A nanobody against a bacterial conjugal transfer protein, edit by edit

What surface does the binder cover? It sits on a mostly helical patch of the target, lined with small, greasy and sulfur-containing side chains and bordered by polar loops. The target is the conjugal transfer protein of Enterobacter agglomerans, or perhaps one domain of it. The binder is a nanobody, a single antibody domain that grips mainly through its CDR loops. All structures and outcomes here are computed, not measured, and whether any design really binds is unknown.

Target sequence: MKLSATAVALLCLTASYAAPSYAKDPCATVMCMYGKVTGNSGGDDCKGPEKDFFDIVKKKKGKFQASKTSDARKTFLVECKGADPSSIAEIISKFGRSS

Starting nanobody sequence: QVQLVETGGGLVQAGGSLRLSCAASGRTSDIKSVAWFRQAPGTEREFVALIAPGDLTFYADSVKGRFVISRDNDKNMAYLQMNSLKSEDTAIYYCGAATKKYLRRLFSEEAFDYWGQGTQVTVSS

Predicted starting complex, target first:
Amino acid sequence: MKLSATAVALLCLTASYAAPSYAKDPCATVMCMYGKVTGNSGGDDCKGPEKDFFDIVKKKKGKFQASKTSDARKTFLVECKGADPSSIAEIISKFGRSS
Amino acid sequence: QVQLVETGGGLVQAGGSLRLSCAASGRTSDIKSVAWFRQAPGTEREFVALIAPGDLTFYADSVKGRFVISRDNDKNMAYLQMNSLKSEDTAIYYCGAATKKYLRRLFSEEAFDYWGQGTQVTVSS
Repeated sequence: MKLSATAVALLCLTASYAAPSYAKDPCATVMCMYGKVTGNSGGDDCKGPEKDFFDIVKKKKGKFQASKTSDARKTFLVECKGADPSSIAEIISKFGRSS
Repeated sequence: QVQLVETGGGLVQAGGSLRLSCAASGRTSDIKSVAWFRQAPGTEREFVALIAPGDLTFYADSVKGRFVISRDNDKNMAYLQMNSLKSEDTAIYYCGAATKKYLRRLFSEEAFDYWGQGTQVTVSS
């Protein structure tokens, strides 16, 4: 069934128009990654936040760029404005350059 | 079940200090994170500070550098040391506890499973 452009715009039914209430949460990622640093695993609840961290990868011509990856991961974590900066530094020291 | 009781509120002059305490009882081994929120009349309850596993801390921008959250797990106590108090800090302060190791929207009251009844802090000029 073909819908008019006006009707499609008014309905806004696609996932691309969904509110970002389930967007990446830098603060959840700080909590979960600090749990990995300190041996306090968050289990299944941390799989998403941990994936958000490790999915940040920088490559050049297909080659992993450890330093650029670490910088990008830190940039994401510092979006959590309330978090203790020394704890973010510990996360990056341990996991920032990992592939 | 967990019960939380806040103490240490009161009247204080601007520039002064107070220390709030949050005593936990019941199944306290289930508690992973403790937070302080506050509510002034006519406003929503707002995040103040959080202490999470590994003693990871978070602060609202409005209190950073003035407030210090801490806890003593052996005594089932959490604390909020409030320094350099301002009239804007006048509110009812609530402690909340979460049983999950990880919190989504950790600055939201919905992240917390248990709440105390609150303690009044009044800062006079």

How does the starting design sit? Residues are numbered sequentially along each chain. In the model, binder CDR2 residues Leu56 and Phe58 rest on target Val30 and Met31, while Thr57 and Tyr59 pair backbone to backbone with target Asp84 and Gly82. From CDR3, Tyr102 covers target Ala28, Cys32, Asp45, Cys46 and Pro49, and Leu106 and Phe107 touch target Cys27. This is the first working design, the one each new design is compared with until a better one replaces it.

What happens when CDR3 takes one edit, leucine 106 to tryptophan?

Result: this design is expected to be a far weaker binder, so the working design stays. Leu106 sits against target Cys27, but the model finds no trustworthy placement for Trp106, so there are no new contacts to read. Tryptophan's much greater bulk may simply not fit where leucine does.

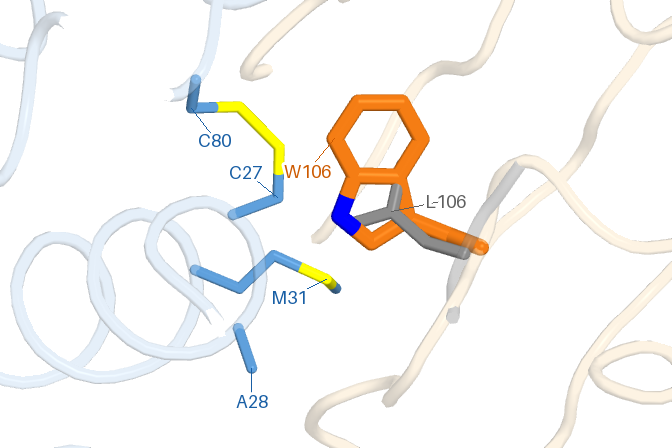
Leucine 106 to tryptophan laid onto the earlier design's pose, old side chain gray, new one orange, and target residues Cys27, Ala28, Met31 and Cys80 blue. Throughout, dashed lines are the polar contacts of just the one model drawn; the text counts only contacts that most of the models share.

Does CDR1 offer anything, with serine 33 to arginine?

Result: binding is predicted to stay about the same, and the working design is kept. Ser33 only grazes target Met31, whereas the longer Arg33 lies against it. Elsewhere, Thr57 loses its backbone pairing with target Asp84, and Lys101 trades target Ser41 and Gly42 for Asp45. The gain and the losses may roughly cancel.

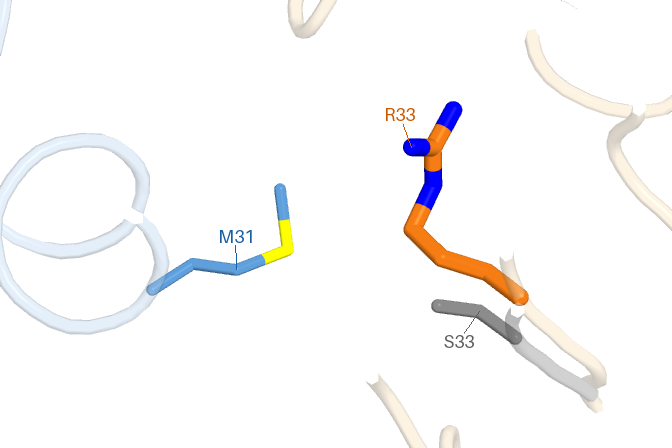
Serine 33 to arginine, with target residue Met31.

What if three edits arrive together: phenylalanine 58 to valine in CDR2, and leucine 103 to tyrosine and arginine 104 to leucine in CDR3?

Result: the design ranks far worse in the predictions and is set aside. Phe58 had covered target Val30, Met31, Cys80, Gly82 and Ala83, and Leu103 had touched Met31. None of the three new side chains gets a dependable position, so the contacts cannot say which edit does the harm.

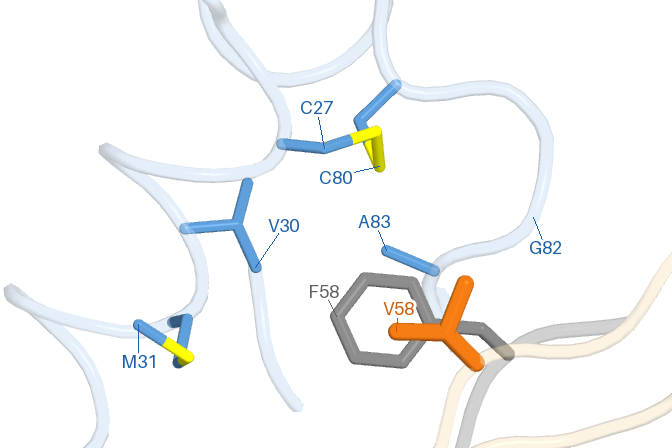
Phenylalanine 58 to valine, with target residues Cys27, Val30, Met31, Cys80, Gly82 and Ala83.

And another trio: threonine 57 to leucine in CDR2, with lysine 101 to tryptophan and arginine 105 to glycine in CDR3?

Result: this combination is predicted to boost binding and becomes the working design. Lys101 had bonded to the backbone of target Ser41 and touched Gly42; Trp101 spreads over target Cys32, Asn40, Ser41, Gly42 and Cys46. Leu57 keeps the backbone pairing with Asp84, while Gly105 gives up a backbone bond to Asp25. The broad aromatic surface at 101 is a plausible source of the gain, but the three edits are not separated.

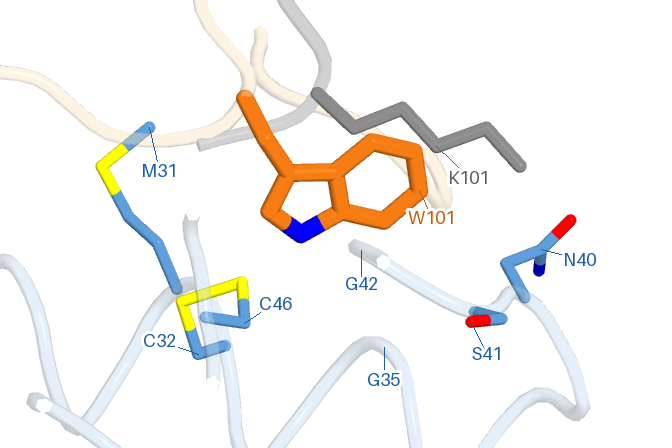
Lysine 101 to tryptophan, with target residues Met31, Cys32, Gly35, Asn40, Ser41, Gly42 and Cys46.

Would a slimmer change at the same CDR3 site work, leucine 106 to methionine?

Result: the design is expected to be a weaker binder, and the working design stands. Met106 keeps leucine's contact with target Cys27 and adds Met31, and Arg104 gains a bond to the backbone of target Ala23. On contacts alone this looks like an improvement, so they do not explain the loss.

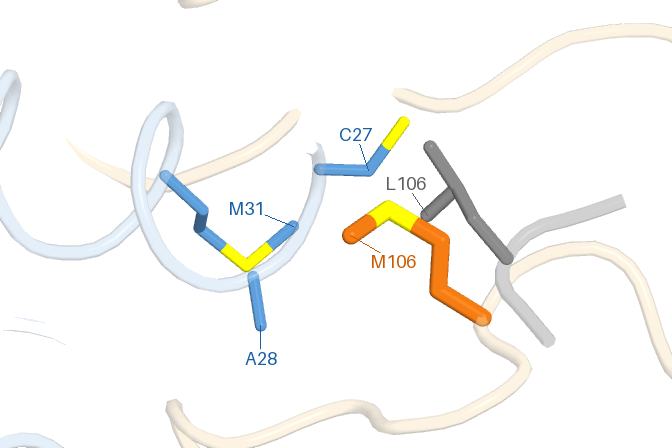
Leucine 106 to methionine, with target residues Cys27, Ala28 and Met31.

How does the interface respond to leucine 56 to glycine in CDR2, plus arginine 104 to glycine and glycine 105 to leucine in CDR3?

Result: binding is predicted to diminish greatly, and the design is dropped. Leu56 had rested on target Val30, Met31 and Tyr34; Gly56, with no side chain, merely brushes Tyr34 and Ser87. Gly104 loses arginine's contact with target Tyr22, and Leu105 finds no lasting partner. Lost greasy surface at 56 may contribute, though the edits cannot be told apart.

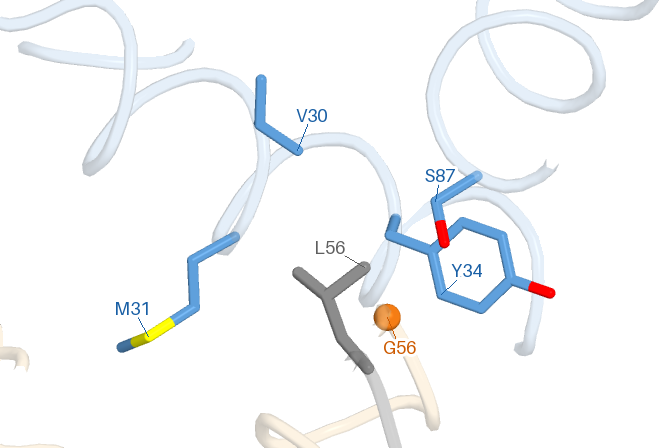
Leucine 56 to glycine, with target residues Val30, Met31, Tyr34 and Ser87.

Can acidic groups serve here, with leucine 56 to aspartate, tyrosine 102 to phenylalanine and phenylalanine 107 to aspartate?

Result: the design ranks worse in the predictions, so nothing is carried forward. Asp56 gains a hydrogen bond to target Ser87 but gives up Val30 and Met31. Phe102 keeps every one of tyrosine's contacts, whereas Asp107 drops the contact Phe107 made with target Lys81. Swapping greasy surface for charge is a likely cost, shared in unknown proportion between 56 and 107.

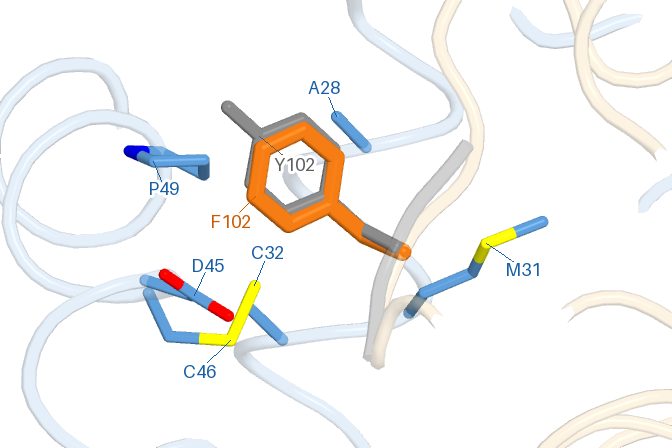
Tyrosine 102 to phenylalanine, with target residues Ala28, Met31, Cys32, Asp45, Cys46 and Pro49.

What follows from reshaping CDR2 with alanine 52 to tryptophan, glycine 54 to serine and leucine 57 to isoleucine?

Result: a far weaker binder is expected, and the working design remains. Ala52 and Gly54 lie close to the target without gripping it, and Leu57 pairs with Asp84 through its backbone. The model places none of the replacements reliably. Tryptophan's bulk at 52 could be one problem, but this design cannot show it.

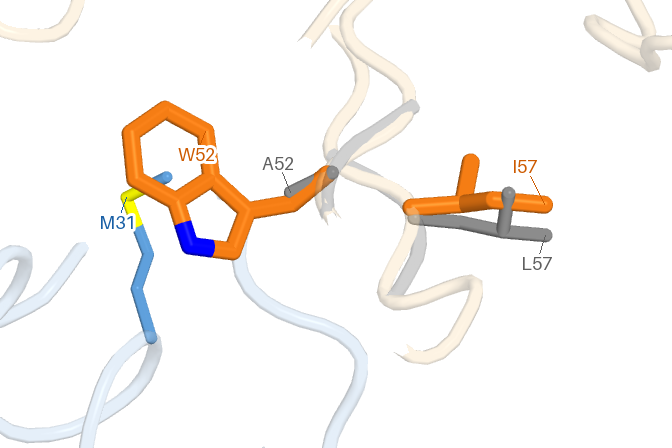
Leucine 57 to isoleucine and alanine 52 to tryptophan laid onto the earlier design's pose, with target residue Met31.

Do phenylalanine 58 to tyrosine, tryptophan 101 to alanine and tyrosine 102 to lysine work as a set?

Result: together they are predicted to diminish binding, and they are not kept. Tyr58 actually gains, with hydrogen bonds to the backbone of target Cys27 and Met31. But Ala101 and Lys102 are left with only faint contact to Met31, where Trp101 and Tyr102 had covered much of the patch. That lost coverage probably outweighs the gain at 58.

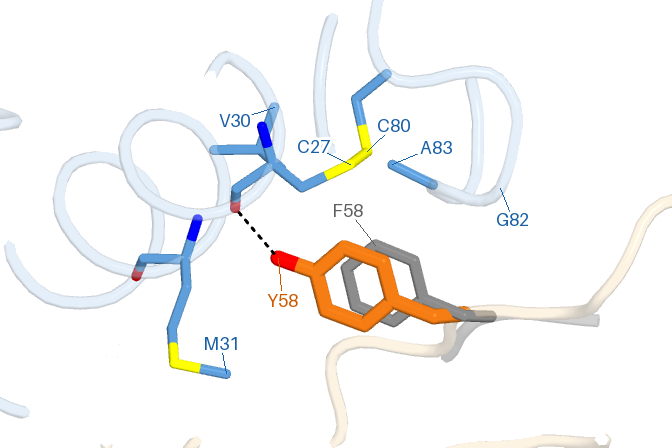
Phenylalanine 58 to tyrosine, with target residues Cys27, Val30, Met31, Cys80, Gly82 and Ala83.

Is an aromatic ring needed at 58, or will phenylalanine 58 to leucine do, paired with glycine 105 to threonine?

Result: the pair ranks worse by prediction, and the working design holds. Leu58 still meets target Gly82 and Ala83 but lets go of Met31 and Cys80, and Thr105 loses glycine's slight touch on Asp25. Leucine's smaller surface may explain part of the drop, though threonine could share the blame.

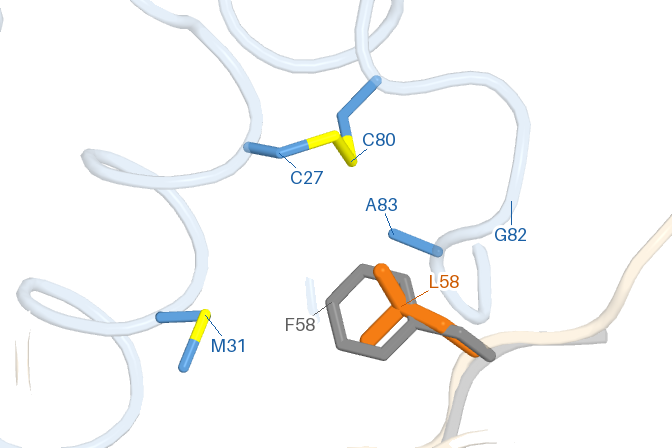
Phenylalanine 58 to leucine, with target residues Cys27, Met31, Cys80, Gly82 and Ala83.

What does charge do in CDR3, with tryptophan 101 to glutamate and arginine 104 to lysine?

Result: the design is expected to be a much weaker binder and is discarded. Of Trp101's five target partners, Glu101 retains only Gly42. Lys104 also loses arginine's contact with Tyr22. A small, charged side chain is probably a poor stand-in for a broad aromatic one, but the second edit clouds the verdict.

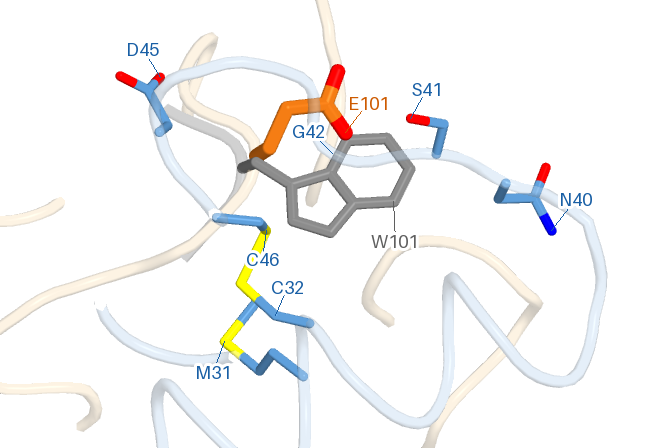
Tryptophan 101 to glutamate, with target residues Met31, Cys32, Asn40, Ser41, Gly42, Asp45 and Cys46.

What if the large ring at 102 is trimmed, tyrosine 102 to valine, and nothing else changes?

Result: this single edit is predicted to boost binding by a large margin, giving a new working design. Tyr102 had covered target Ala28, Met31, Cys32, Asp45 and Pro49, yet Val102 barely reaches Met31. In return, Ala52 and Trp101 both close on Met31, and Trp101 reaches Gly35. A smaller residue may let its neighbours settle better, but the contacts alone do not account for so large a gain.

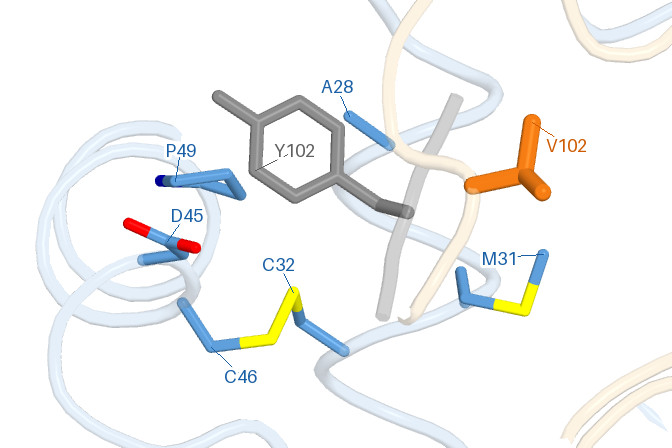
Tyrosine 102 to valine, with target residues Ala28, Met31, Cys32, Asp45, Cys46 and Pro49.

Can a polar side chain help at the tip of CDR2, glycine 54 to asparagine?

Result: predicted binding is about the same, so the working design is unchanged. Asn54 gains hydrogen bonds to target Thr38 and Asn40 and rests on Tyr34. Meanwhile Trp101 loses Gly35 and Asn40, and Leu103 loses Cys46. New polar bonds and lost packing may offset each other.

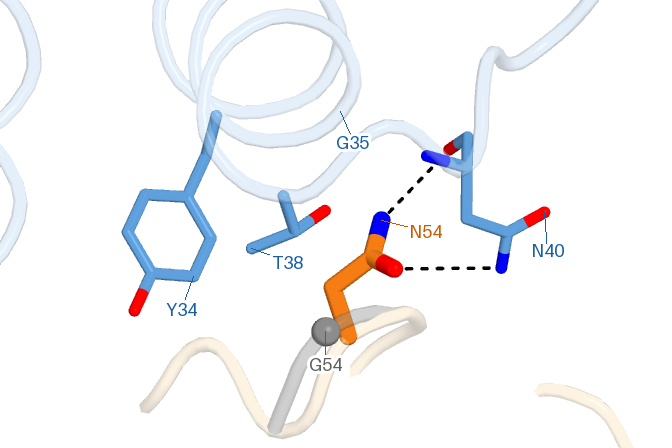
Glycine 54 to asparagine, with target residues Tyr34, Gly35, Thr38 and Asn40.

Does the same edit fare differently when glycine 54 to asparagine is joined by leucine 57 to threonine?

Result: the design ranks far worse in the predictions and goes no further. Asn54 again bonds to target Thr38, and Thr57 keeps the backbone pairing with Asp84. Since Asn54 alone is nearly neutral, suspicion falls on losing Leu57, although its recorded contact is intact and does not show why.

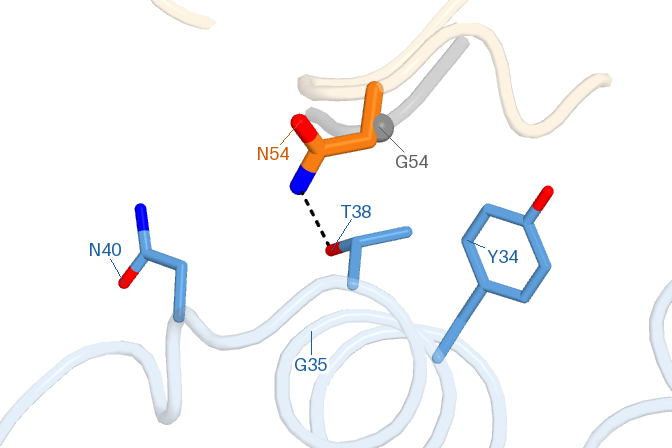
Glycine 54 to asparagine, in the design that also carries threonine 57, with target residues Tyr34, Gly35, Thr38 and Asn40.

Must 101 be aromatic, or will tryptophan 101 to methionine serve?

Result: no real change in binding is predicted, and the working design stays. Met101 holds target Asn40 and Gly42 but releases Met31, Gly35, Ser41 and Cys46. Val102 now reaches Ala28 and Met31, while Leu103 loses Ala28 and Cys32. Methionine's flexible, greasy chain may be an adequate substitute.

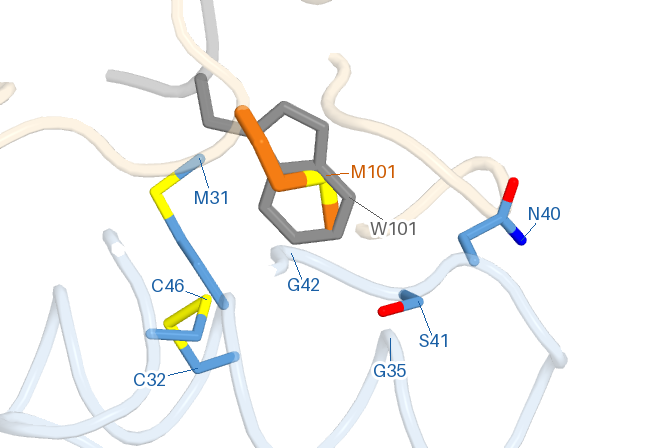
Tryptophan 101 to methionine, with target residues Met31, Cys32, Gly35, Asn40, Ser41, Gly42 and Cys46.

And a smaller ring at that position, tryptophan 101 to phenylalanine, alongside tyrosine 59 to lysine in CDR2?

Result: the pair is expected to be a stronger binder and becomes the working design. Phe101 keeps target Asn40, Ser41, Gly42 and Cys46, giving up Met31 and Gly35. Val102 now meets Ala28, Cys32 and Asp45. Lys59 preserves the backbone pairing with Gly82, which does not depend on its side chain. Which edit brings the gain is unresolved.

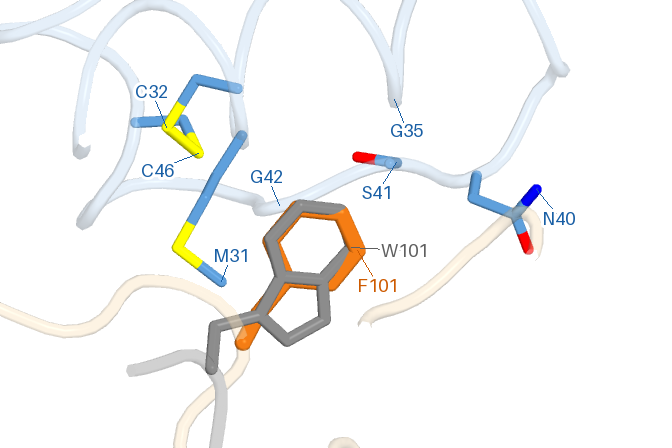
Tryptophan 101 to phenylalanine, with target residues Met31, Cys32, Gly35, Asn40, Ser41, Gly42 and Cys46.

Which design ends up best overall? It is this last one, predicted to bind far more strongly than the start. It carries Leu57, Lys59, Phe101, Val102 and Gly105.

Final nanobody sequence: QVQLVETGGGLVQAGGSLRLSCAASGRTSDIKSVAWFRQAPGTEREFVALIAPGDLLFKADSVKGRFVISRDNDKNMAYLQMNSLKSEDTAIYYCGAATKFVLRGLFSEEAFDYWGQGTQVTVSS

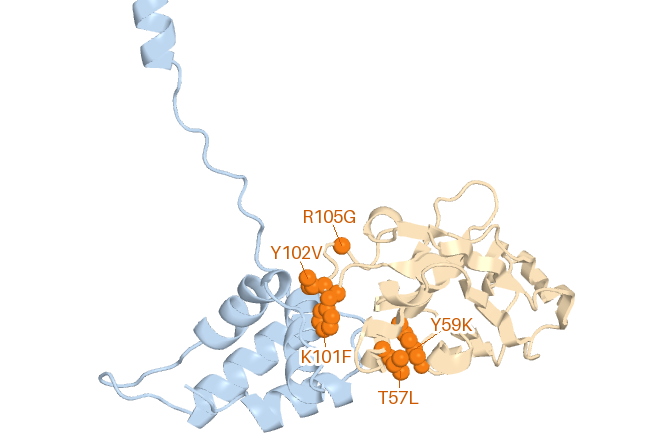
The whole final complex, target pale blue and binder pale orange, with the side chains that differ from the start as orange spheres.

What does this target want from a binder? The predictions favor greasy side chains from CDR2 and CDR3 over the helical patch around target Cys27 and Met31. At 102, small valine is clearly preferred to tyrosine. At 101, a sizeable greasy residue suits: tryptophan and methionine rank alike, and phenylalanine arrives with a further gain, while alanine and glutamate appear only in weaker designs. At 106, leucine should stay, since both tryptophan and methionine alone rank worse. Leucine also looks right at 57, where threonine coincides with a large loss.

Other lessons are less certain because edits came together. Keeping Leu56, Phe58, Arg104 and Phe107 is prudent, as every design that changes them ranks worse. Glycine seems suitable at 105, and lysine is at least acceptable at 59. Positions 33 and 54 have little predicted effect when changed alone, to arginine and asparagine. The things to avoid are extra bulk at 106, acidic groups in place of greasy contacts, and the assumption that more contacts always mean stronger predicted binding.